A binder for this site on UPF0146 protein MBBAR_28c00550, from Methanobrevibacter, faces a surface where hydrophobic side chains lie among charged groups and exposed loop backbone. Covering the greasy parts is favorable, but every polar group stripped of water along the way needs a new partner.

The target sequence is: MWNDFGEYIVSYCNNISDKFEDSNCKIIEIAIGKFFGVSKYLLNCSNCSNINFIATDISPSNKNILFDDVRNPNMDIYHGADLIYSIRPPQEIQPYIENISSEVGADLIIKPLFNEDLNLKLKMRLVNFKKAIFYESKGIQDIKTKY

The starting design, a helical minibinder of 69 residues, is: QEESEEEFLQRFIAYRQEYKRRMAQGESHEEAAEVLKSQFTFEEYRRGRIRFLQRMERREREEARRRRQ

Modelled complex:
């Protein structure tokens, strides 16, 4: 499941790099905690050497993780981000993660705890990619078309 | 006078490439942003990214249709 989730993100980055014709897709994992299964997958992928990956947490467990409190964020961290994702974020911080992604225009992926309801205002799409299940929203607001 | 849509998107791409180049070379997010943010606010960057991606999606559809020939 985690390799499938990482594979989805790599595919996202390749698609973004193709569209911008540049070599850098900026990906941020918020509230990484101590689970590095996805980040290691991204950093070890031979076809995605151009991923600019940043991890943040309010209590960084090592020197490769940036300190940031999403309730009072340093928005310079998130500027230019293409994708922001968070794995099992506490419901109470989900609105702050959403606000960060909305302000910088990044796409957002939230992978909640099993059967946990989201605490977000954005319209989220449920994605089933192989064995990975998560919610995704484009950073832009979809223009409603009435029919 | 003003900046056409094409000129805006070209300026956005140049900014994005330079910003991301600095980040890839090890500048901190604050260092890279400080040098470049006089060119683009967060909102201007957000708008540029959206409009560029929408344009690219249209181009890809058109190109894919032609390649099926």
């Amino acid at each position: 499941m985690w390799n499938d989730f990482g594979e989805y993100i790599v595919s996202y980055c390749n698609n973004i790099s193709d569209k911008f014709e540049d070599s850098n897709c900026k990906i941020i994992e918020i509230a990484i905690g101590k689970f590095f299964g996805v980040s290691k997958y991204l950093l070890n992928c031979s076809n995605c050497s151009n991923i600019n990956f940043i991890a943040t947490d309010i209590s960084p467990s090592n020197k490769n993780i940036l300190f940031d409190d999403v309730r009072n964020p340093n928005m310079d961290i998130y500027h230019g981000a293409d994708l922001i994702y968070s794995i099992r974020p506490p419901q109470e911080i989900q609105p702050y993660i959403e606000n960060i992604s909305s302000e910088v225009g990044a796409d957002l992926i939230i992978k909640p705890l099993f059967n946990e309801d989201l605490n977000l205002k954005l319209k989220m799409r449920l994605v089933n990619f192989k064995k990975a299940i998560f919610y995704e929203s484009k950073g832009i607001q979809d223009i409603k078309t009435k029919y | 006078q003003e900046e056409s849509e094409e000129e805006f998107l070209q300026r956005f791409i140049a900014y994005r490439q330079e910003y991301k180049r600095r980040m890839a070379q090890g500048e901190s997010h604050e260092e890279a942003a400080e040098v470049l943010k006089s060119q683009f606010t967060f909102e201007e960057y957000r708008r540029g990214r959206i409009r560029f991606l929408q344009r690219m999606e249209r181009r890809e559809r058109e190109e894919a249709r032609r390649r099926r020939q």

All structures and outcomes here come from computation, and none has been measured. Each trial mutates the parent sequence, meaning the best design so far, and is compared with it. Mutations are always in the binder.

Q: In trial 1, what does F42→L in helix 3 do?

A: It is predicted to be neutral, and the parent sequence stays. Leucine rests against target M75 and H79 just as phenylalanine does, suggesting that this patch does not need an aromatic ring. Elsewhere, binder Y19 and K20 lose some polar contacts, while K20 gains contact with target S23.

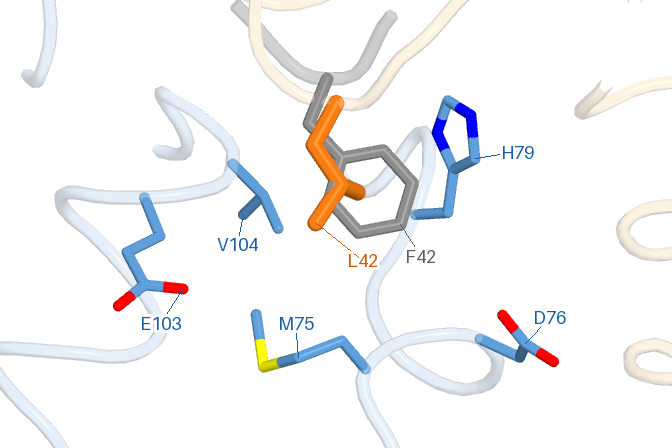
F42→L, with the old side chain gray, the new one orange, and target residues including M75 and H79 blue. Each close-up shows one of several predicted models, with close polar atoms joined by dashes; the text goes by what most predictions agree on, which may be fewer bonds.

Q: Trial 2 makes R49→Y in helix 3. How does it fare?

A: It is predicted to be strongly deleterious. The arginine forms salt bridges with target D82 and D107, and hydrogen bonds with target Y12 and the backbone of D82 and G105. The variant cannot be placed reliably, probably because a neutral, rigid ring cannot replace a cation that donates hydrogen bonds in several directions.

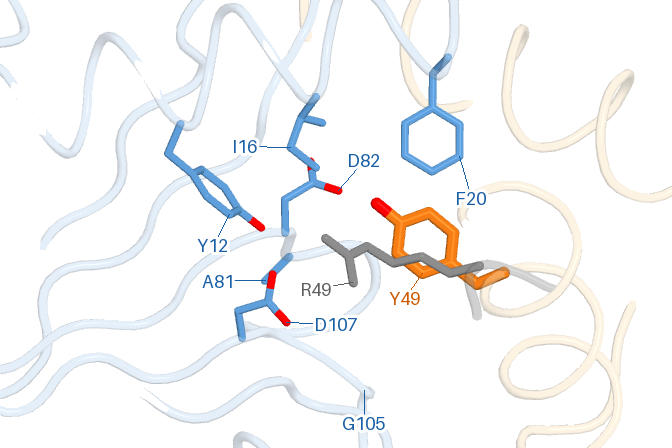
R49→Y overlaid on the parent pose, near target Y12, D82, G105 and D107.

Q: What follows from R16→T, R49→T and E60→F in trial 3?

A: The design is far less likely to bind, by the model, and has no dependable pose. In helix 1, binder R16 normally lies against target F20 and pairs with D22 and D82, while binder E60 only grazes target K19. Short, uncharged threonines plausibly leave the target's acids without partners, though the mutations are not separated.

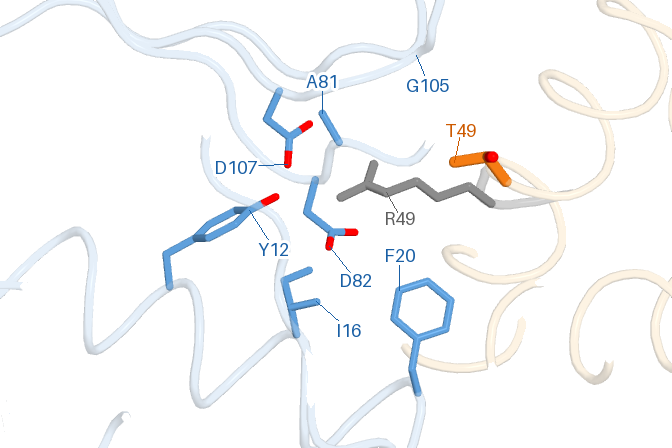
R49→T overlaid on the parent pose, near target F20, D82 and D107.

Q: How do F12→Y, R46→L and R49→K perform in trial 4?

A: They are predicted to weaken binding. The new tyrosine still touches target F20. Leucine reaches target I143 but gives up the arginine's contacts along S102 to G105. Lysine keeps the backbone hydrogen bond to target G105 but loses the salt bridges to D82 and D107, hinting that charge alone is insufficient at position 49.

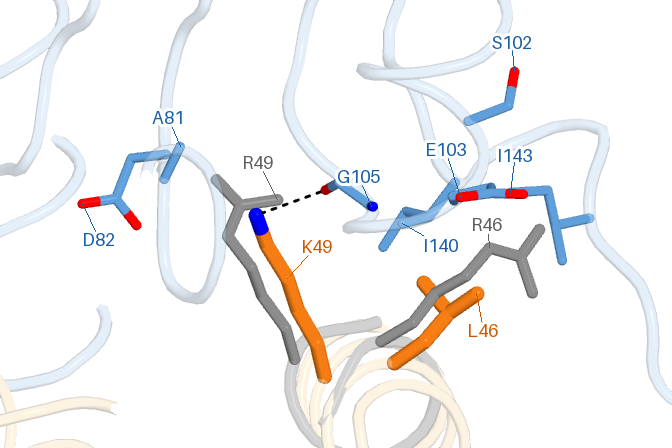
R49→K and R46→L beside target D82, S102, G105 and I143.

Q: Trial 5 combines R16→E, E30→S and F52→Y. What results?

A: The modelled interface deteriorates sharply, leaving no trustworthy pose. Glutamate puts a negative charge where binder R16 meets target D22 and D82, so repulsion is a reasonable guess. Binder F52 also gains a hydroxyl on a ring that touches target F20, whereas binder E30 has little contact to lose.

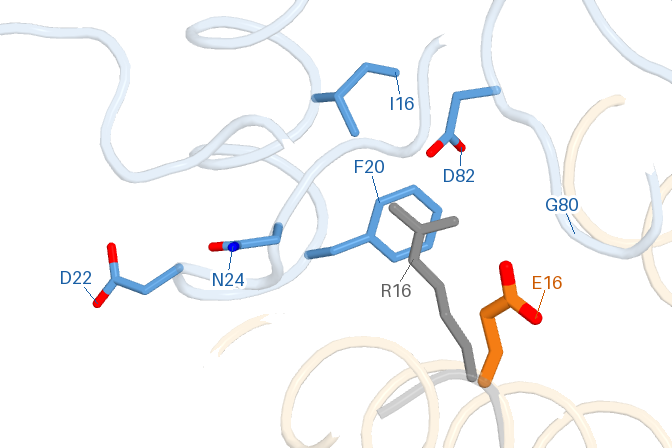
R16→E among target F20, D22 and D82.

Q: What is the effect of R16→H, F42→Y and E60→T in trial 6?

A: The variant is predicted to bind much more weakly, and its placement is uncertain. Histidine is shorter than arginine and mostly neutral, making it a poorer partner for target D22 and D82. Tyrosine adds a polar group near target M75 and H79. Either could contribute, as could the peripheral threonine.

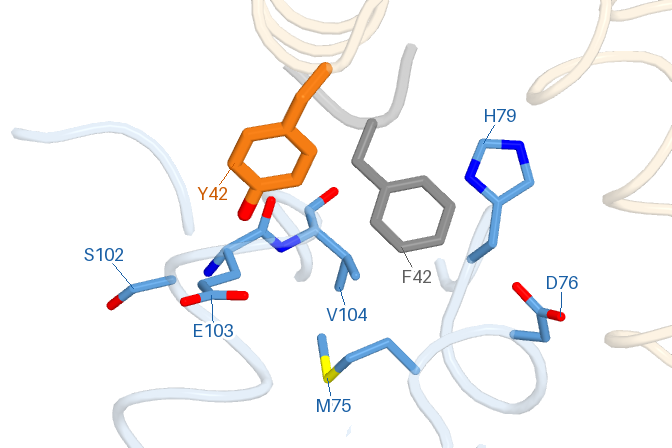
F42→Y overlaid on the parent pose, near target M75 and H79.

Q: Trial 7 brings R16→H, M23→L and F42→L. How does it compare?

A: The modelled interface improves, and this becomes the parent sequence. In helix 1, binder L23 settles against target N52, which methionine only brushes. Binder L42 keeps target M75 and H79, and binder H16 keeps target F20 but loses the salt bridges. Binder R49 and I50 also gain contact with target F20 and I143, respectively. Better packing may offset the lost charge pairs, but no single mutation earns the credit. Evidently R16→H alone does not explain trial 6.

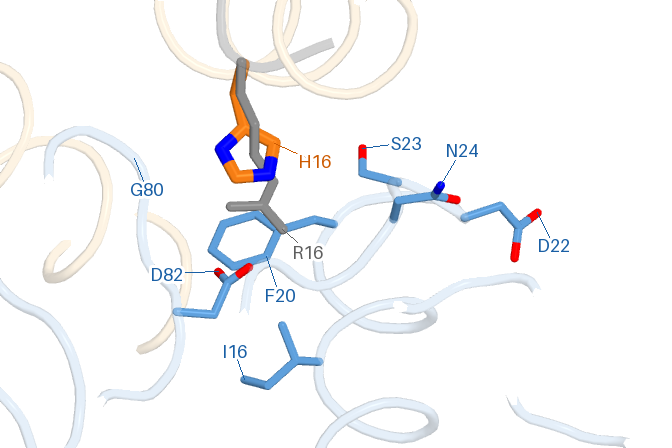
R16→H beside target F20, D22 and D82.

Q: What comes of Q17→R, H29→D and I50→R in trial 8?

A: Together they are predicted to be strongly deleterious, with no reliable pose. In helix 2, binder H29 sits against target I54, L66 and I77, and in helix 3, binder I50 meets target I140 and I143. Placing charges on these hydrophobic patches may be costly. Binder Q17, which hydrogen-bonds to the backbone of target E21, changes too, so the cause is unresolved.

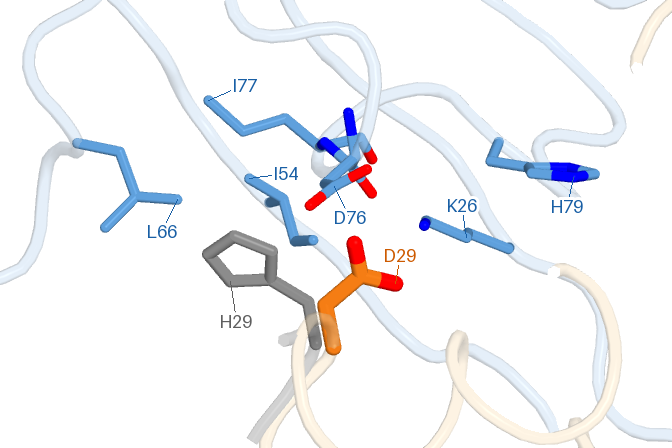
H29→D overlaid on the parent pose, near target K26, I54, L66 and I77.

Q: Trial 9 alters helix 3 with R49→Q, F52→L and Q54→N. What happens?

A: Binding is predicted to weaken greatly, and no clear pose emerges. Glutamine can donate hydrogen bonds but cannot form a salt bridge with target D82. The smaller side chains at binder positions 52 and 54 may also loosen packing against target F20 and I140.

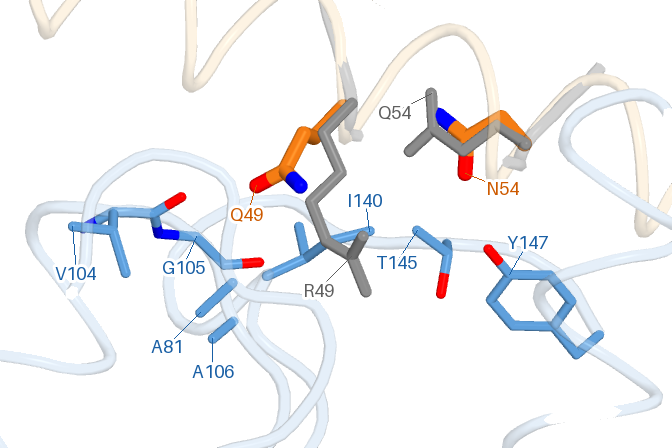
R49→Q and Q54→N overlaid on the parent pose, near target G105 and I140.

Q: How do Q17→L, R46→S and R49→L fare in trial 10?

A: By the model, this variant is far less likely to bind, and it cannot be positioned with confidence. Each original side chain hydrogen-bonds to target backbone: Q17 to E21, R46 to S102, and R49 to D82 and G105. Leucine side chains cannot do this, and serine is probably too short.

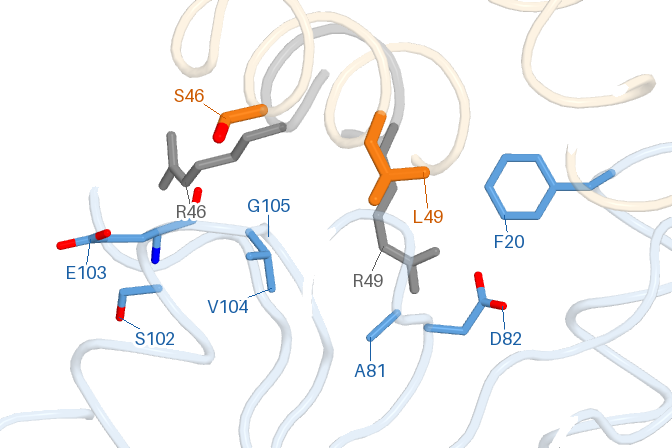
R49→L and R46→S overlaid on the parent pose, near target D82, S102 and G105.

Q: Trial 11 introduces F52→L, Q54→L and M56→D. What is the outcome?

A: The modelled interface deteriorates severely, with no settled pose. In the parent sequence, these helix 3 residues lean on target F20, I140 and K19, respectively. Aspartate could in principle pair with the lysine, but losing the methionine and aromatic packing may outweigh that.

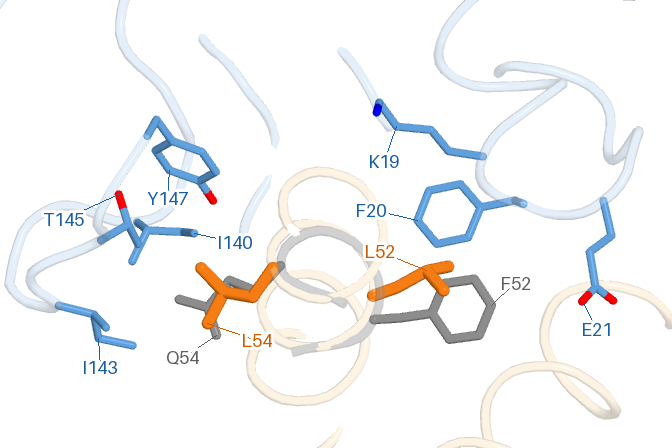
Q54→L and F52→L overlaid on the parent pose, near target K19, F20 and I140.

Q: What does H29→D do by itself in trial 12?

A: It is predicted to weaken binding greatly and is not kept. Aspartate gains a salt bridge with target K26 and a hydrogen bond to N52, retaining I54 but leaving L66 and I77. The binder shifts, and its Y19 loses hold of target K26 and the H79 backbone. An attractive new pair need not improve the whole interface.

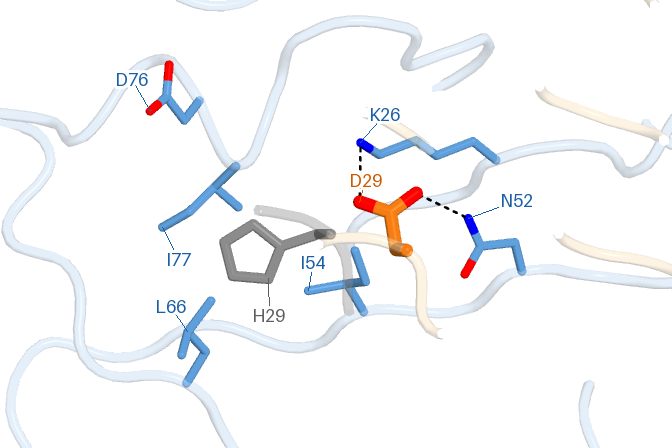
H29→D beside target K26, N52, I54 and I77.

Q: Trial 13 carries R46→I, R49→K and R61→N. How does it perform?

A: It is predicted to bind far more weakly, without a credible pose. Binder R61 has no consistent target contact, so the other mutations are likelier causes. Isoleucine cannot supply the hydrogen bond to the backbone of target S102, and lysine lacks arginine's broad, planar head for spanning target D82 and G105.

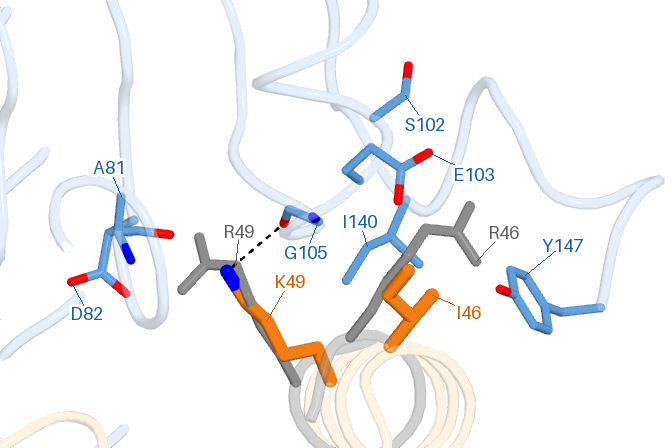
R49→K and R46→I near target D82, S102 and G105.

Q: What follows from Q17→K, R49→H and E57→M in trial 14?

A: The set is predicted to be highly deleterious, and the pose is unresolved. Histidine probably lacks the reach and charge to engage target D82, consistent with the other replacements of binder R49. Binder Q17's bond to the target E21 backbone is also at stake, while binder E57 scarcely meets target K19.

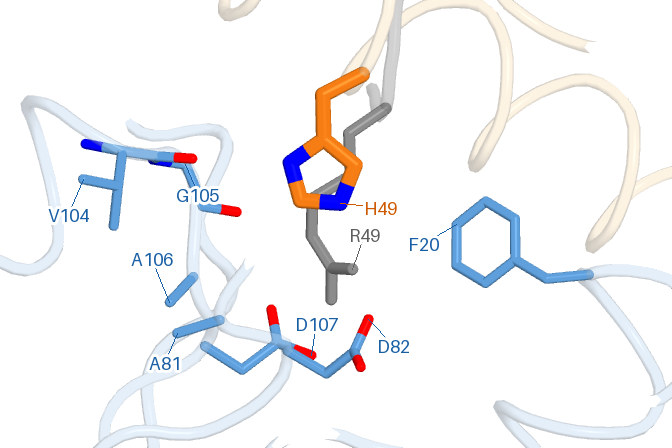
R49→H overlaid on the parent pose, near target F20, D82 and G105.

Q: Trial 15 combines H16→R, H29→D and I50→R. What results?

A: The combination is predicted to strengthen binding and becomes the parent sequence. Restored binder R16 regains salt bridges with target D22 and D82. Binder D29 engages target K26, N52 and I54, while binder R50 keeps target I140 but loses I143. New hydrogen bonds link the binder F40 backbone to target H79, and binder R46 to the target E103 backbone.

Binder Y19 loses the same contacts as in trial 12, so that loss is not decisive alone. The value of D29 appears to depend on its companions.

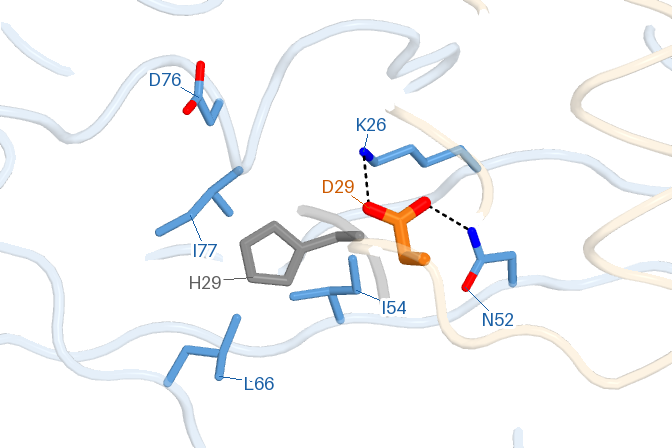
H29→D among target K26, N52 and I54.

Q: In trial 16, what does E60→Y, far along helix 3, do?

A: It makes the design much less likely to bind, by the model, and no firm pose remains. Binder E60, marginal in the starting design, now forms a salt bridge with target K19. Tyrosine removes the charge, suggesting that this outlying pair matters in the current parent sequence.

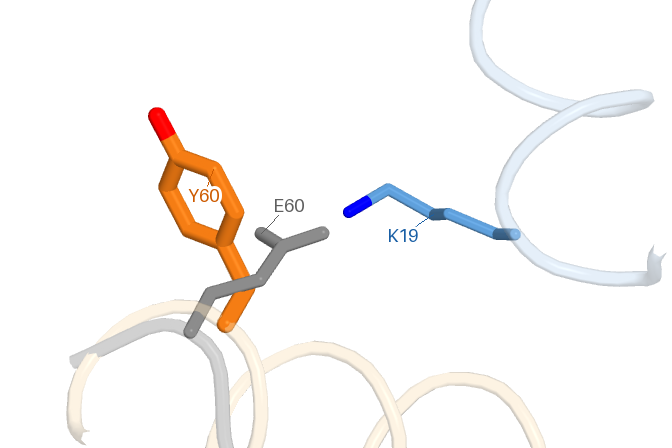
E60→Y overlaid on the parent pose, near target K19.

Q: Trial 17 makes K37→Y in helix 2. How does it fare?

A: It is predicted to be strongly deleterious, with uncertain placement. The lysine lies along target D76 and H79 and forms a salt bridge with D76. A bulky, neutral ring cannot keep that charge pair and may fit poorly.

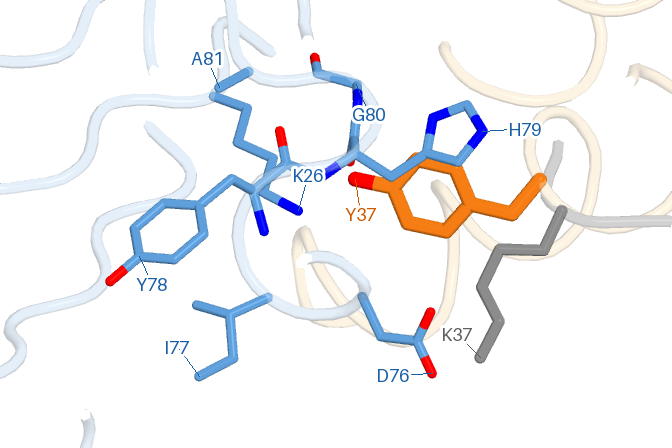
K37→Y overlaid on the parent pose, near target D76 and H79.

Q: What is the effect of Q17→R, in helix 1, in trial 18?

A: It is predicted to be beneficial and is kept. In this parent sequence, glutamine hydrogen-bonds to the backbone of target F20. Arginine preserves that bond and adds a salt bridge with target E21, the likely source of the gain. This variant differs from that of trial 8 only in having R16 instead of H16, which isolates a large predicted benefit of R16 in this background.

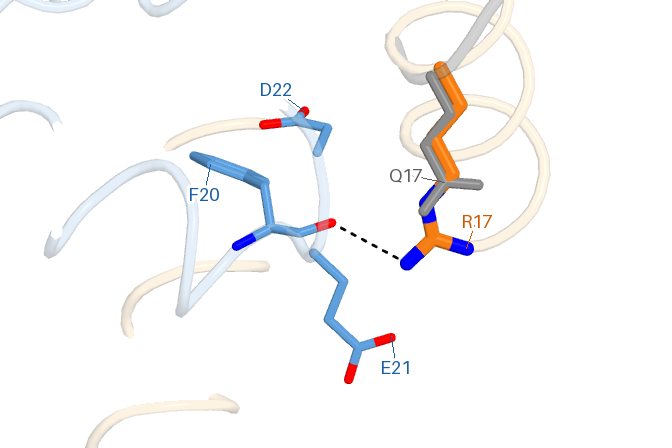
Q17→R beside target F20, E21 and D22.

The best design overall comes from trial 18 and is far more likely to bind than the start, by the model, with a confidently predicted interface. It carries Q17→R, M23→L, H29→D, F42→L and I50→R.

Its sequence is: QEESEEEFLQRFIAYRREYKRRLAQGESDEEAAEVLKSQFTLEEYRRGRRRFLQRMERREREEARRRRQ

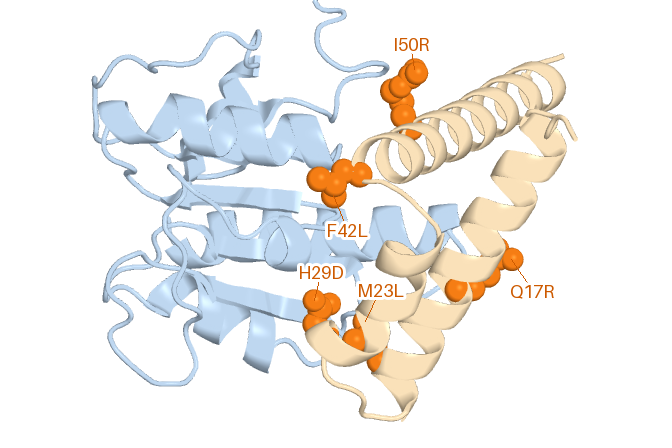
The whole final complex, with the target pale blue, the binder pale orange, and side chains that differ from the start as orange spheres.

The predictions favor long, positive side chains facing this target's acids and exposed backbone. Binder R49 is central, joining target Y12, D82, G105 and D107, and every variant replacing it fares worse, although only tyrosine is tested alone. Binder R16 pairs with target D22 and D82, with histidine tolerated in one background. Further salt bridges link binder R17, K20, K37 and R50 to target E21, D82, D76 and D142, respectively, while binder R46 holds the backbone of target E103. Acids suit the target's lysines: binder E60 meets K19, and binder D29 meets K26, though D29 is favored only alongside binder R16 and R50.

The predictions also favor hydrophobic cover for target F20, supplied by binder F12, I13, F52 and L53. Leucine or phenylalanine at binder position 42 suits target M75 and H79, and binder L23 fits against target N24 and N52. They argue against exchanging the charged residues at binder positions 37, 49 and 60 for tyrosine and, less directly, against shortening binder R46 or placing an acid at position 16. A new salt bridge looks most promising when the existing contacts survive alongside it.